Designing a nanobody against the sulfurtransferase TusA

The site on TusA from Marinomonas posed a problem of mixed chemistry. Its helices presented leucines, a valine and a phenylalanine interspersed with lysines, and an adjoining loop offered charged side chains and backbone groups. A binder had to cover the nonpolar surface without burying charges or hydrogen-bonding groups that lacked a partner. Every structure and effect described here was predicted, and none rests on a binding measurement.

The target sequence was: MLNVQQYDVILDAKEDRCPMPLLKLKLALAKMAVGETICVYATDEGSLKDIPHFLALVGLPLVEQGEQDSIFHFVIRKQES

The starting nanobody was: QVQLQESGGGLVQAGGSLRLSCAASAALSRIDLVGWYRQAPGKERAAAAAASSSGSTSAADSVKGRFTISRDNAKNTVYLQMNSLKPEDTAVYYCAADLPDNLLPLYWGQGTQVTVSS

Predicted starting complex, target first:
């Protein structure tokens, strides 16, 4: 594919129901280095609330958010606190 | 600081059930995410079940339909009901909680051992 974005971590949570995608995201973030990016894929509509809400509470900007074919994606960059 | 205390682990035969409890020192209404993780011998700690402050609950695919998480805010306690247990469910089970303003780390309990014999 042309113009494929590169992510350091891919978290495929498409078969998970909320809040499991968020739980998996938190575990992944704990293992990531500062500056790395993660793209989370989810299909449960609860993720549209849970993930952005968590990111806002902890002060992590949502780098990208979108939806294609009923699959949501969220791109987060781990930042130092 | 939140302290979590797991209980209810033990030895059980395959096909059996256990109910794990996690008592929290802080009001559950102030906790955004609470979950159960497990670490089997030789494996990384993995998420098993989670509950949000909004009341959403879920379980990982490997235990879907067999494990159920619930929250009792009045008792400040989180439960994991484990049914139809299999030997591969043998692990140390940890309760974990997250506060609104704390990205990392999650607050963890000390763990409780669950052993499922064939």

Residues are numbered sequentially along each chain, without an antibody numbering scheme. In the starting model, the binder's L33, Y37, A47 and A50 gathered around target L23, and its E44 formed a salt bridge with target K31. CDR2 lay against the target loop from R17 to P19, while CDR3 reached K26 and the nonpolar patch around F54 and V58. Each variant was compared with the baseline, the best design up to that point.

Binding with S52W/A59M/D98Q was predicted to worsen. In CDR2, S52 had rested on target P19 and A59 had grazed target M20, while D98 in CDR3 had formed a salt bridge with target K26. The variant could not be placed reliably on the target, so its new contacts were unknown. Added bulk beside the loop and the loss of the charge pair were both plausible causes.

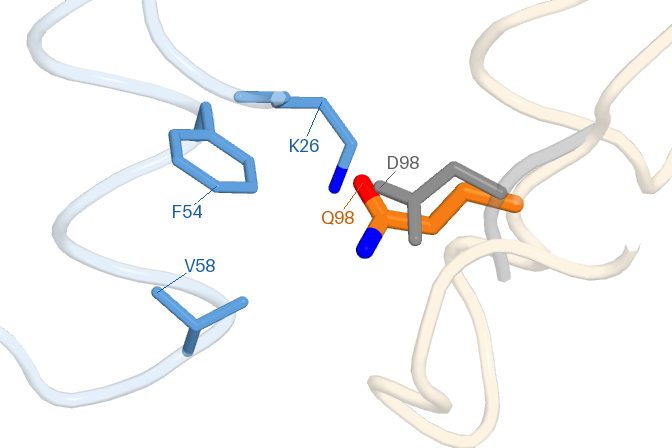
D98Q near target K26, F54 and V58, with the variant laid onto the earlier pose; the old side chain is gray, the new one orange and the target's residues blue. Throughout, dashed lines are the polar contacts of just the one model drawn; only those that persist from model to model count as bonds in the text.

T57Y/A59Y/D98E, when placed in the baseline, shifted predicted binding unfavorably. The binder's T57 and A59 had only brushed the target between C18 and M20, and both became large aromatics. Glutamate kept the charge at position 98 but extended it by one carbon. No dependable pose emerged, so retaining that charge was not enough in this combination.

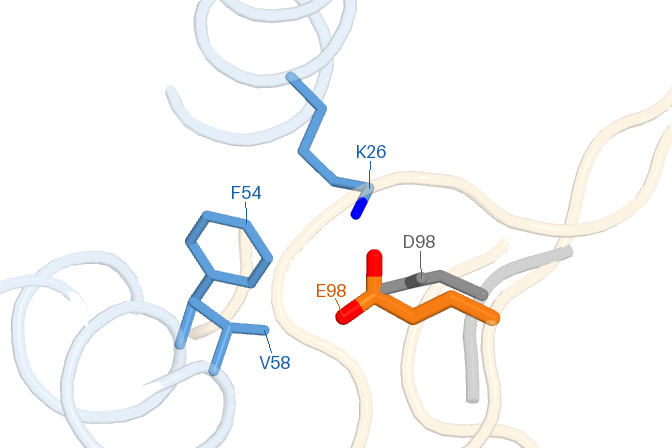
D98E near target K26, F54 and V58, with the variant superposed on the earlier pose.

Under D32N/S58R/D98Q, computed binding was worse. D32 in CDR1 had made no lasting contact, but S58 in CDR2 had hydrogen-bonded to the backbone of target R17. An arginine there might have crowded the loop or repelled R17, although the uncertain pose and the accompanying edits left this unresolved.

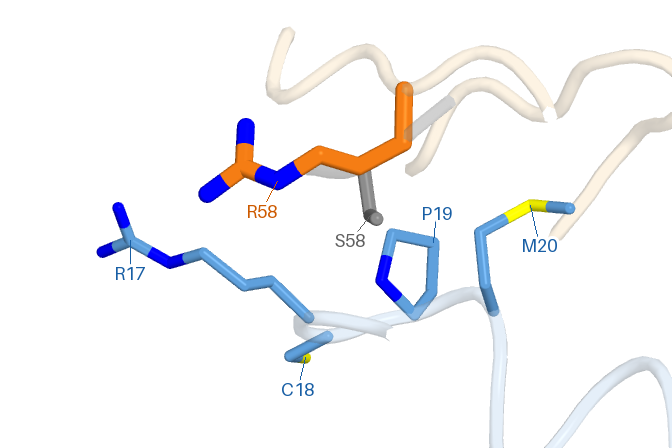
S58R beside target R17, C18, P19 and M20.

The A50T/D101K/L103R variant was built from the same baseline and was predicted to be the weaker binder. A50 in CDR2 had sat against target P19 and L23. In CDR3, D101 had been free of steady contact, and L103 had covered target F54, V58 and L60. The model settled on no convincing complex. Arginine seemed a poor match for that nonpolar patch, and a branched threonine might also have needed more room than alanine.

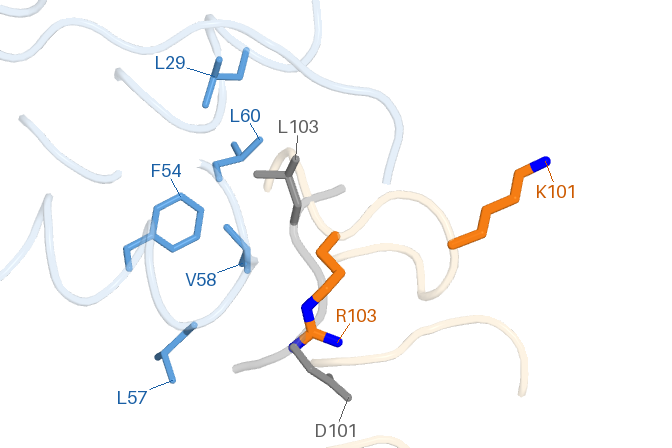
L103R and D101K with target L29, F54, L57, V58 and L60.

When D32F/S52A/S58N was applied, predicted binding went up. Where the binder's aspartate had made no steady contact, F32 now lay against target L22, F54 and L57, a natural setting for an aromatic ring. A52 kept the contact with target P19. N58 touched target R17 and C18 and hydrogen-bonded to the backbone of C18 instead of R17, and the binder's S56 gained a bond to the C18 backbone too. Both nonpolar burial and better backbone pairing could have contributed. All three edits were carried forward.

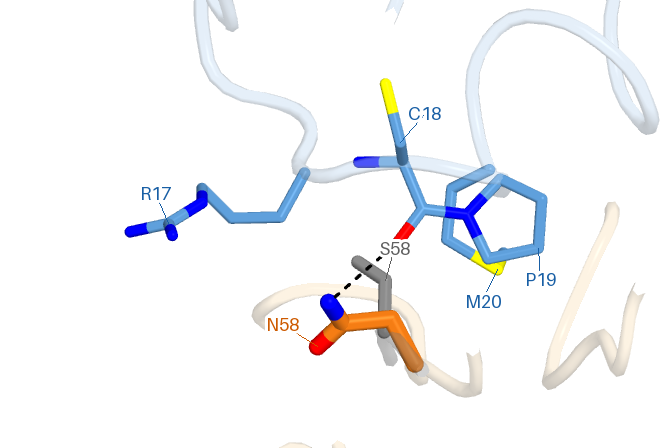
S58N beside target R17, C18, P19 and M20.

Binding with A50P/N58S/L103R was predicted to worsen sharply. The edits replaced the alanine lying on target L23, the asparagine bonded to target C18, and a leucine that now touched target V58 and bonded through its backbone to target K26. No trustworthy pose was found. Proline could have distorted the strand at position 50, but the other edits offered equally reasonable explanations.

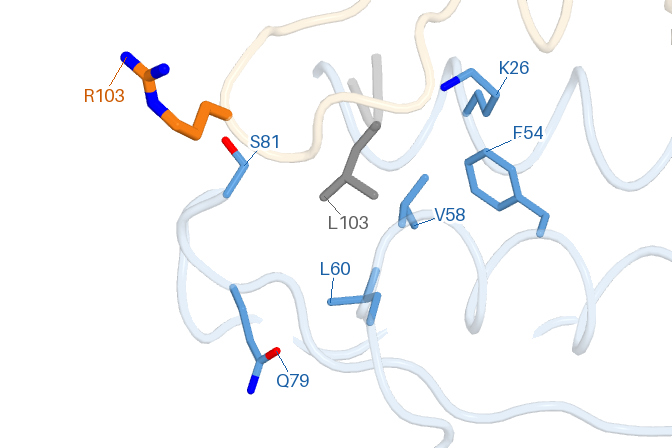
L103R near target K26, F54, V58 and L60, with the variant laid onto the earlier pose.

N58W/P105D, introduced into the baseline, moved predicted binding in the unfavorable direction. P105 in CDR3 had no regular target contact, though it might have shaped its loop. Tryptophan replaced the compact amide that bonded to target C18. With no reliable placement of the variant, neither edit could be singled out.

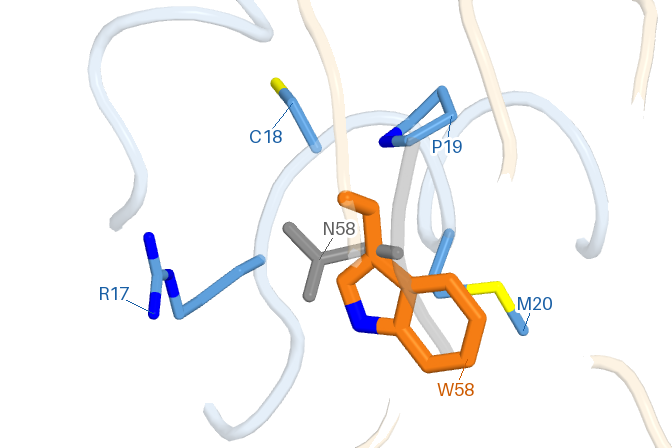
N58W beside target R17, C18, P19 and M20.

Under P100F alone, computed binding was better. Neither the proline nor the phenylalanine at this CDR3 position touched the target consistently, so the contacts did not explain the gain. Removing proline's backbone constraint may have let the loop settle differently. F100 joined the baseline.

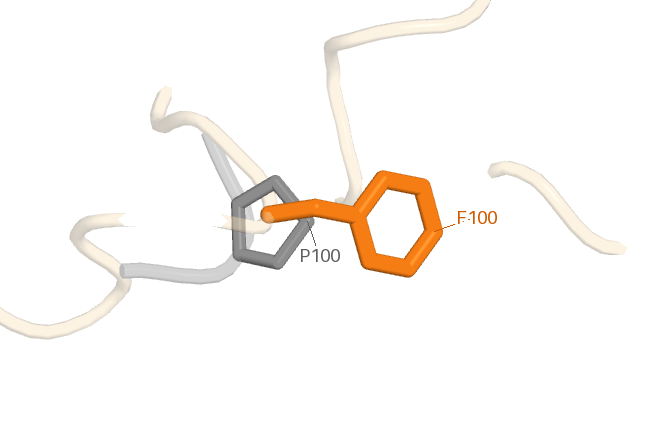
P100F, with the old binder laid onto the new pose and no target residue close enough to be drawn.

The N58Y variant was made from that baseline and was predicted to be a much weaker binder. N58 had nestled against target R17 and C18 and bonded to the C18 backbone, whereas the tyrosine variant had no credible pose. This single edit tied the loss to position 58. A large ring probably could not reproduce the short reach of an amide to the backbone, an inference consistent with the tryptophan and arginine variants.

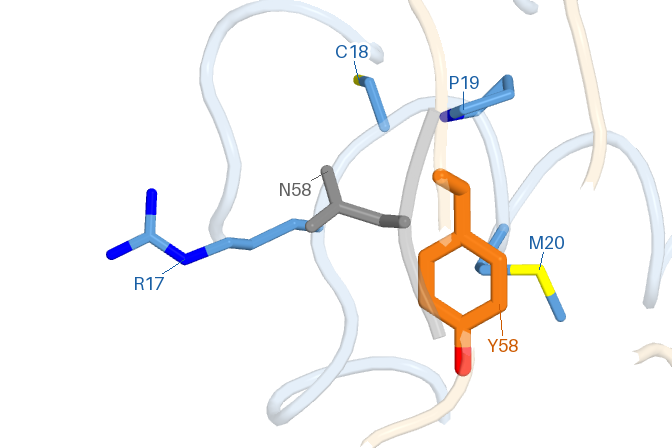
N58Y beside target R17, C18, P19 and M20.

When D98T/L103P was applied, predicted binding went up greatly. T98 still lay against target K26, with a hydrogen bond in place of the salt bridge. P103 kept the leucine's contacts with target L57 and V58 and its backbone bond to K26. Elsewhere in CDR3, F100 came to rest on target L57, and L104 gained a backbone bond to K26. The lysine thus had several neutral partners, which suggested that a well-arranged loop mattered more than an opposing charge. Proline may have stiffened that arrangement, but the edits were not separated, and both were kept.

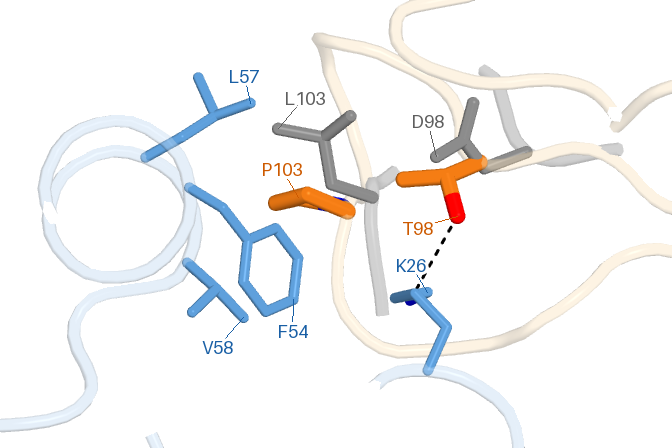
L103P and D98T with target K26, F54, L57 and V58.

Binding with L28M/R30S/N102D was predicted to improve. Binder positions 28 and 30 in CDR1 and 102 in CDR3 made no steady contact before or after, leaving the result without a direct structural explanation. The binder did become more negative, which might have suited a lysine-bearing site. This variant became the baseline.

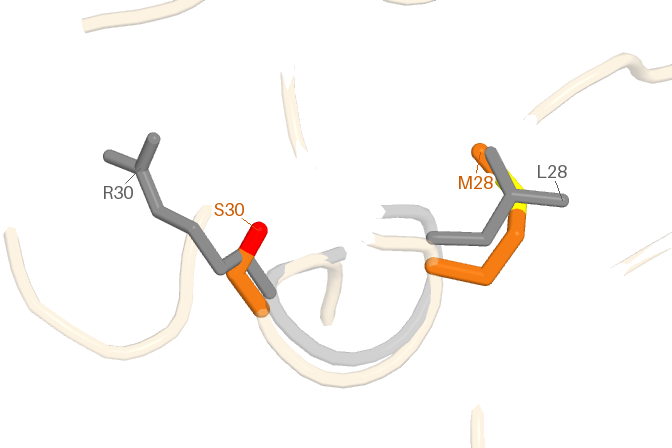
L28M and R30S, with no target residue near enough to be drawn.

A52S/F100L/P103L, when placed in the baseline, shifted predicted binding very unfavorably. S52 still met target P19, and L103 retained the proline's contacts. L100, however, lost the hold that phenylalanine had on target L57, and the binder's F32 also lost contact with that leucine. Poorer coverage of L57 was a plausible cause, though a looser CDR3 could have contributed.

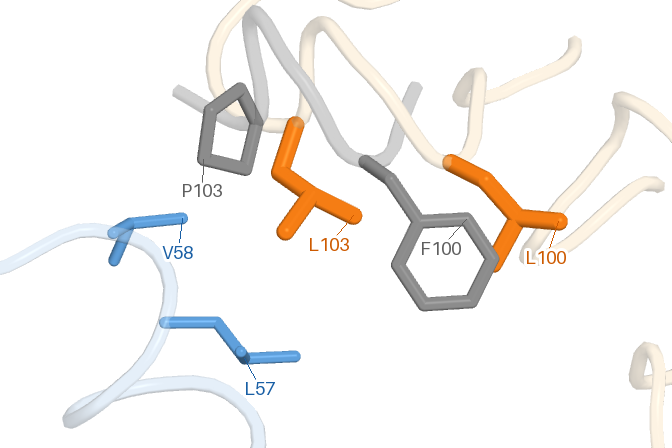
P103L and F100L with target L57 and V58.

Under S56N/A59L/F100S, computed binding was far worse. In CDR2, N56 preserved the bond to the backbone of target C18, and L59 skimmed target M20 just as alanine had. S100 hardly reached target L57. The binder's A50 gained contact with M20, but its F32 lost contact with target F54. The visible losses again lay on the nonpolar patch, suggesting that the ring at position 100 helped to seat its neighbor.

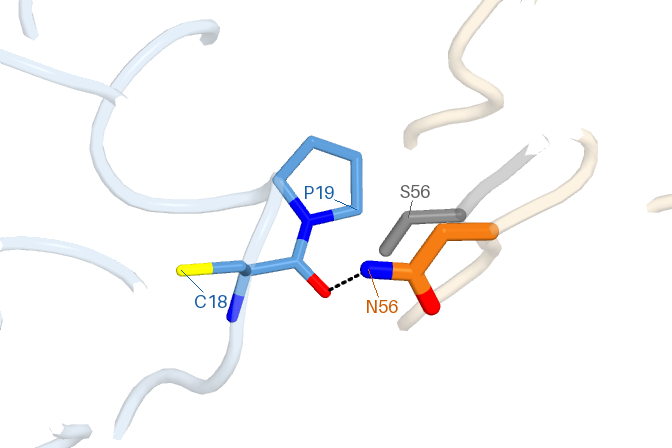
S56N beside target C18 and P19.

The L106Y variant was built from the baseline and was predicted to bind much more weakly. L106 in CDR3 had lain against target K26. Tyrosine touched both K26 and L27 and hydrogen-bonded to their backbone, while the binder's N58 gained contact with target C18 and its A50 lost target P19. These contacts did not readily explain so large a loss. The bigger ring may have nudged the binder out of its best fit, and the new hydrogen bonds evidently did not compensate.

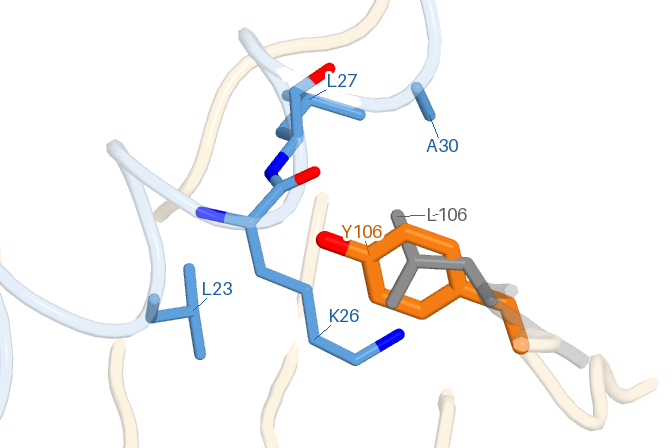
L106Y with target L23, K26, L27 and A30.

When F32A/N58D/T98D was applied, predicted binding fell steeply. The edits removed the ring spanning target L22, H53, F54 and L57, exchanged the amide at the C18 backbone for a carboxylate, and restored the acid beside target K26. No dependable complex resulted. An ionized aspartate cannot donate a side-chain hydrogen bond as asparagine can, but the lost ring might equally have accounted for the outcome.

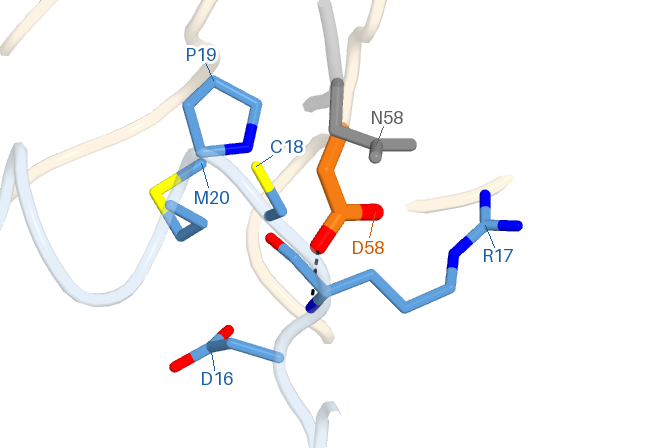
N58D beside target D16, R17, C18, P19 and M20.

Binding with S30K/A52S/F100E was predicted to worsen greatly. K30 remained without steady target contact and S52 still touched target P19, while E100 only grazed target L57. A carboxylate was a poor substitute for a ring against leucine. The extra hydroxyl at position 52 and the positive charge at 30 could not be excluded as causes.

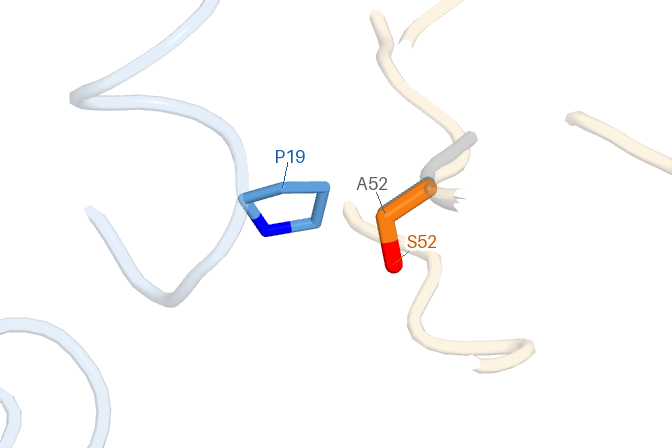
A52S beside target P19.

T98L/F100L/L106Y, introduced into the baseline, shifted predicted binding strongly for the worse. Leucine could not replace the threonine's hydrogen bond to target K26, and the ring covering target L57 was gone. The pose was too uncertain to interpret. Because L106Y alone had caused a large predicted loss, this variant said little about the other edits.

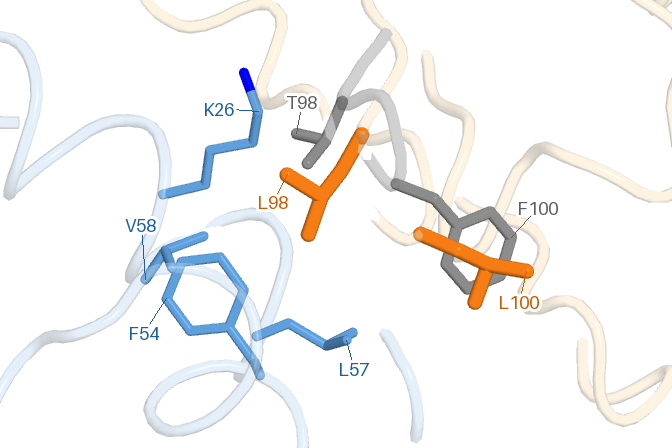
T98L and F100L with target K26, F54, L57 and V58.

Under A52S/N58G/P103L, computed binding was much worse. S52 and L103 kept their predecessors' contacts, but G58 lost target R17 and the bond to C18, and only brushed P19 and M20. The binder's S56 also lost its bond to C18 and its F100 left target L57, although framework K64 gained a bond to the backbone of target E15. The asparagine therefore appeared to help anchor CDR2, with the caveat that it was not changed alone.

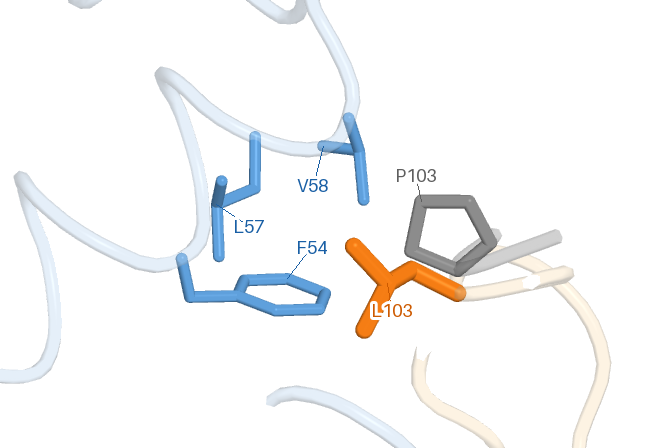
P103L with target F54, L57 and V58.

The best design overall was the baseline established by L28M/R30S/N102D, which also carried D32F/S52A/S58N, P100F and D98T/L103P. It was predicted to bind far better than the starting nanobody, and its interface was modelled with confidence.

Its sequence was: QVQLQESGGGLVQAGGSLRLSCAASAAMSSIFLVGWYRQAPGKERAAAAAAASSGSTNAADSVKGRFTISRDNAKNTVYLQMNSLKPEDTAVYYCAATLFDDPLPLYWGQGTQVTVSS

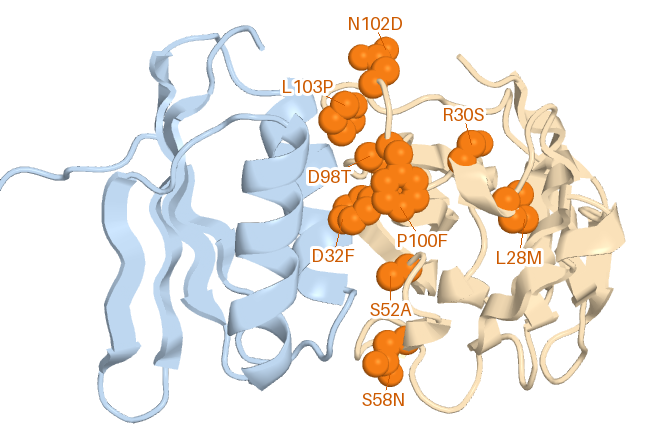
The final complex, with the target pale blue, the binder pale orange and the side chains that differ from the start shown as orange spheres.

The predictions favored nonpolar cover for the target's L22, F54, L57 and V58, supplied by aromatic rings at binder positions 32 and 100 and a proline at 103. At target K26 they favored a small hydroxyl side chain at 98, backbone hydrogen bonds from 103 and 104, and leucine at 106. At the target loop they favored asparagine at 58 and serine at 56 bonding to the C18 backbone, with alanines at 50 and 52 against P19. The binder's L33, Y37 and A47 around target L23, and its E44 paired with target K31, were retained but never varied.

The clearest things to avoid were tyrosine at binder positions 58 and 106, each unfavorable on its own. Combined edits also argued, less firmly, against added bulk in CDR2, arginine at 103, long side chains at 98 and giving up either ring on the nonpolar patch. Overall, the models preferred close nonpolar packing and short, neutral hydrogen-bonding groups to simply adding size or matching each charge.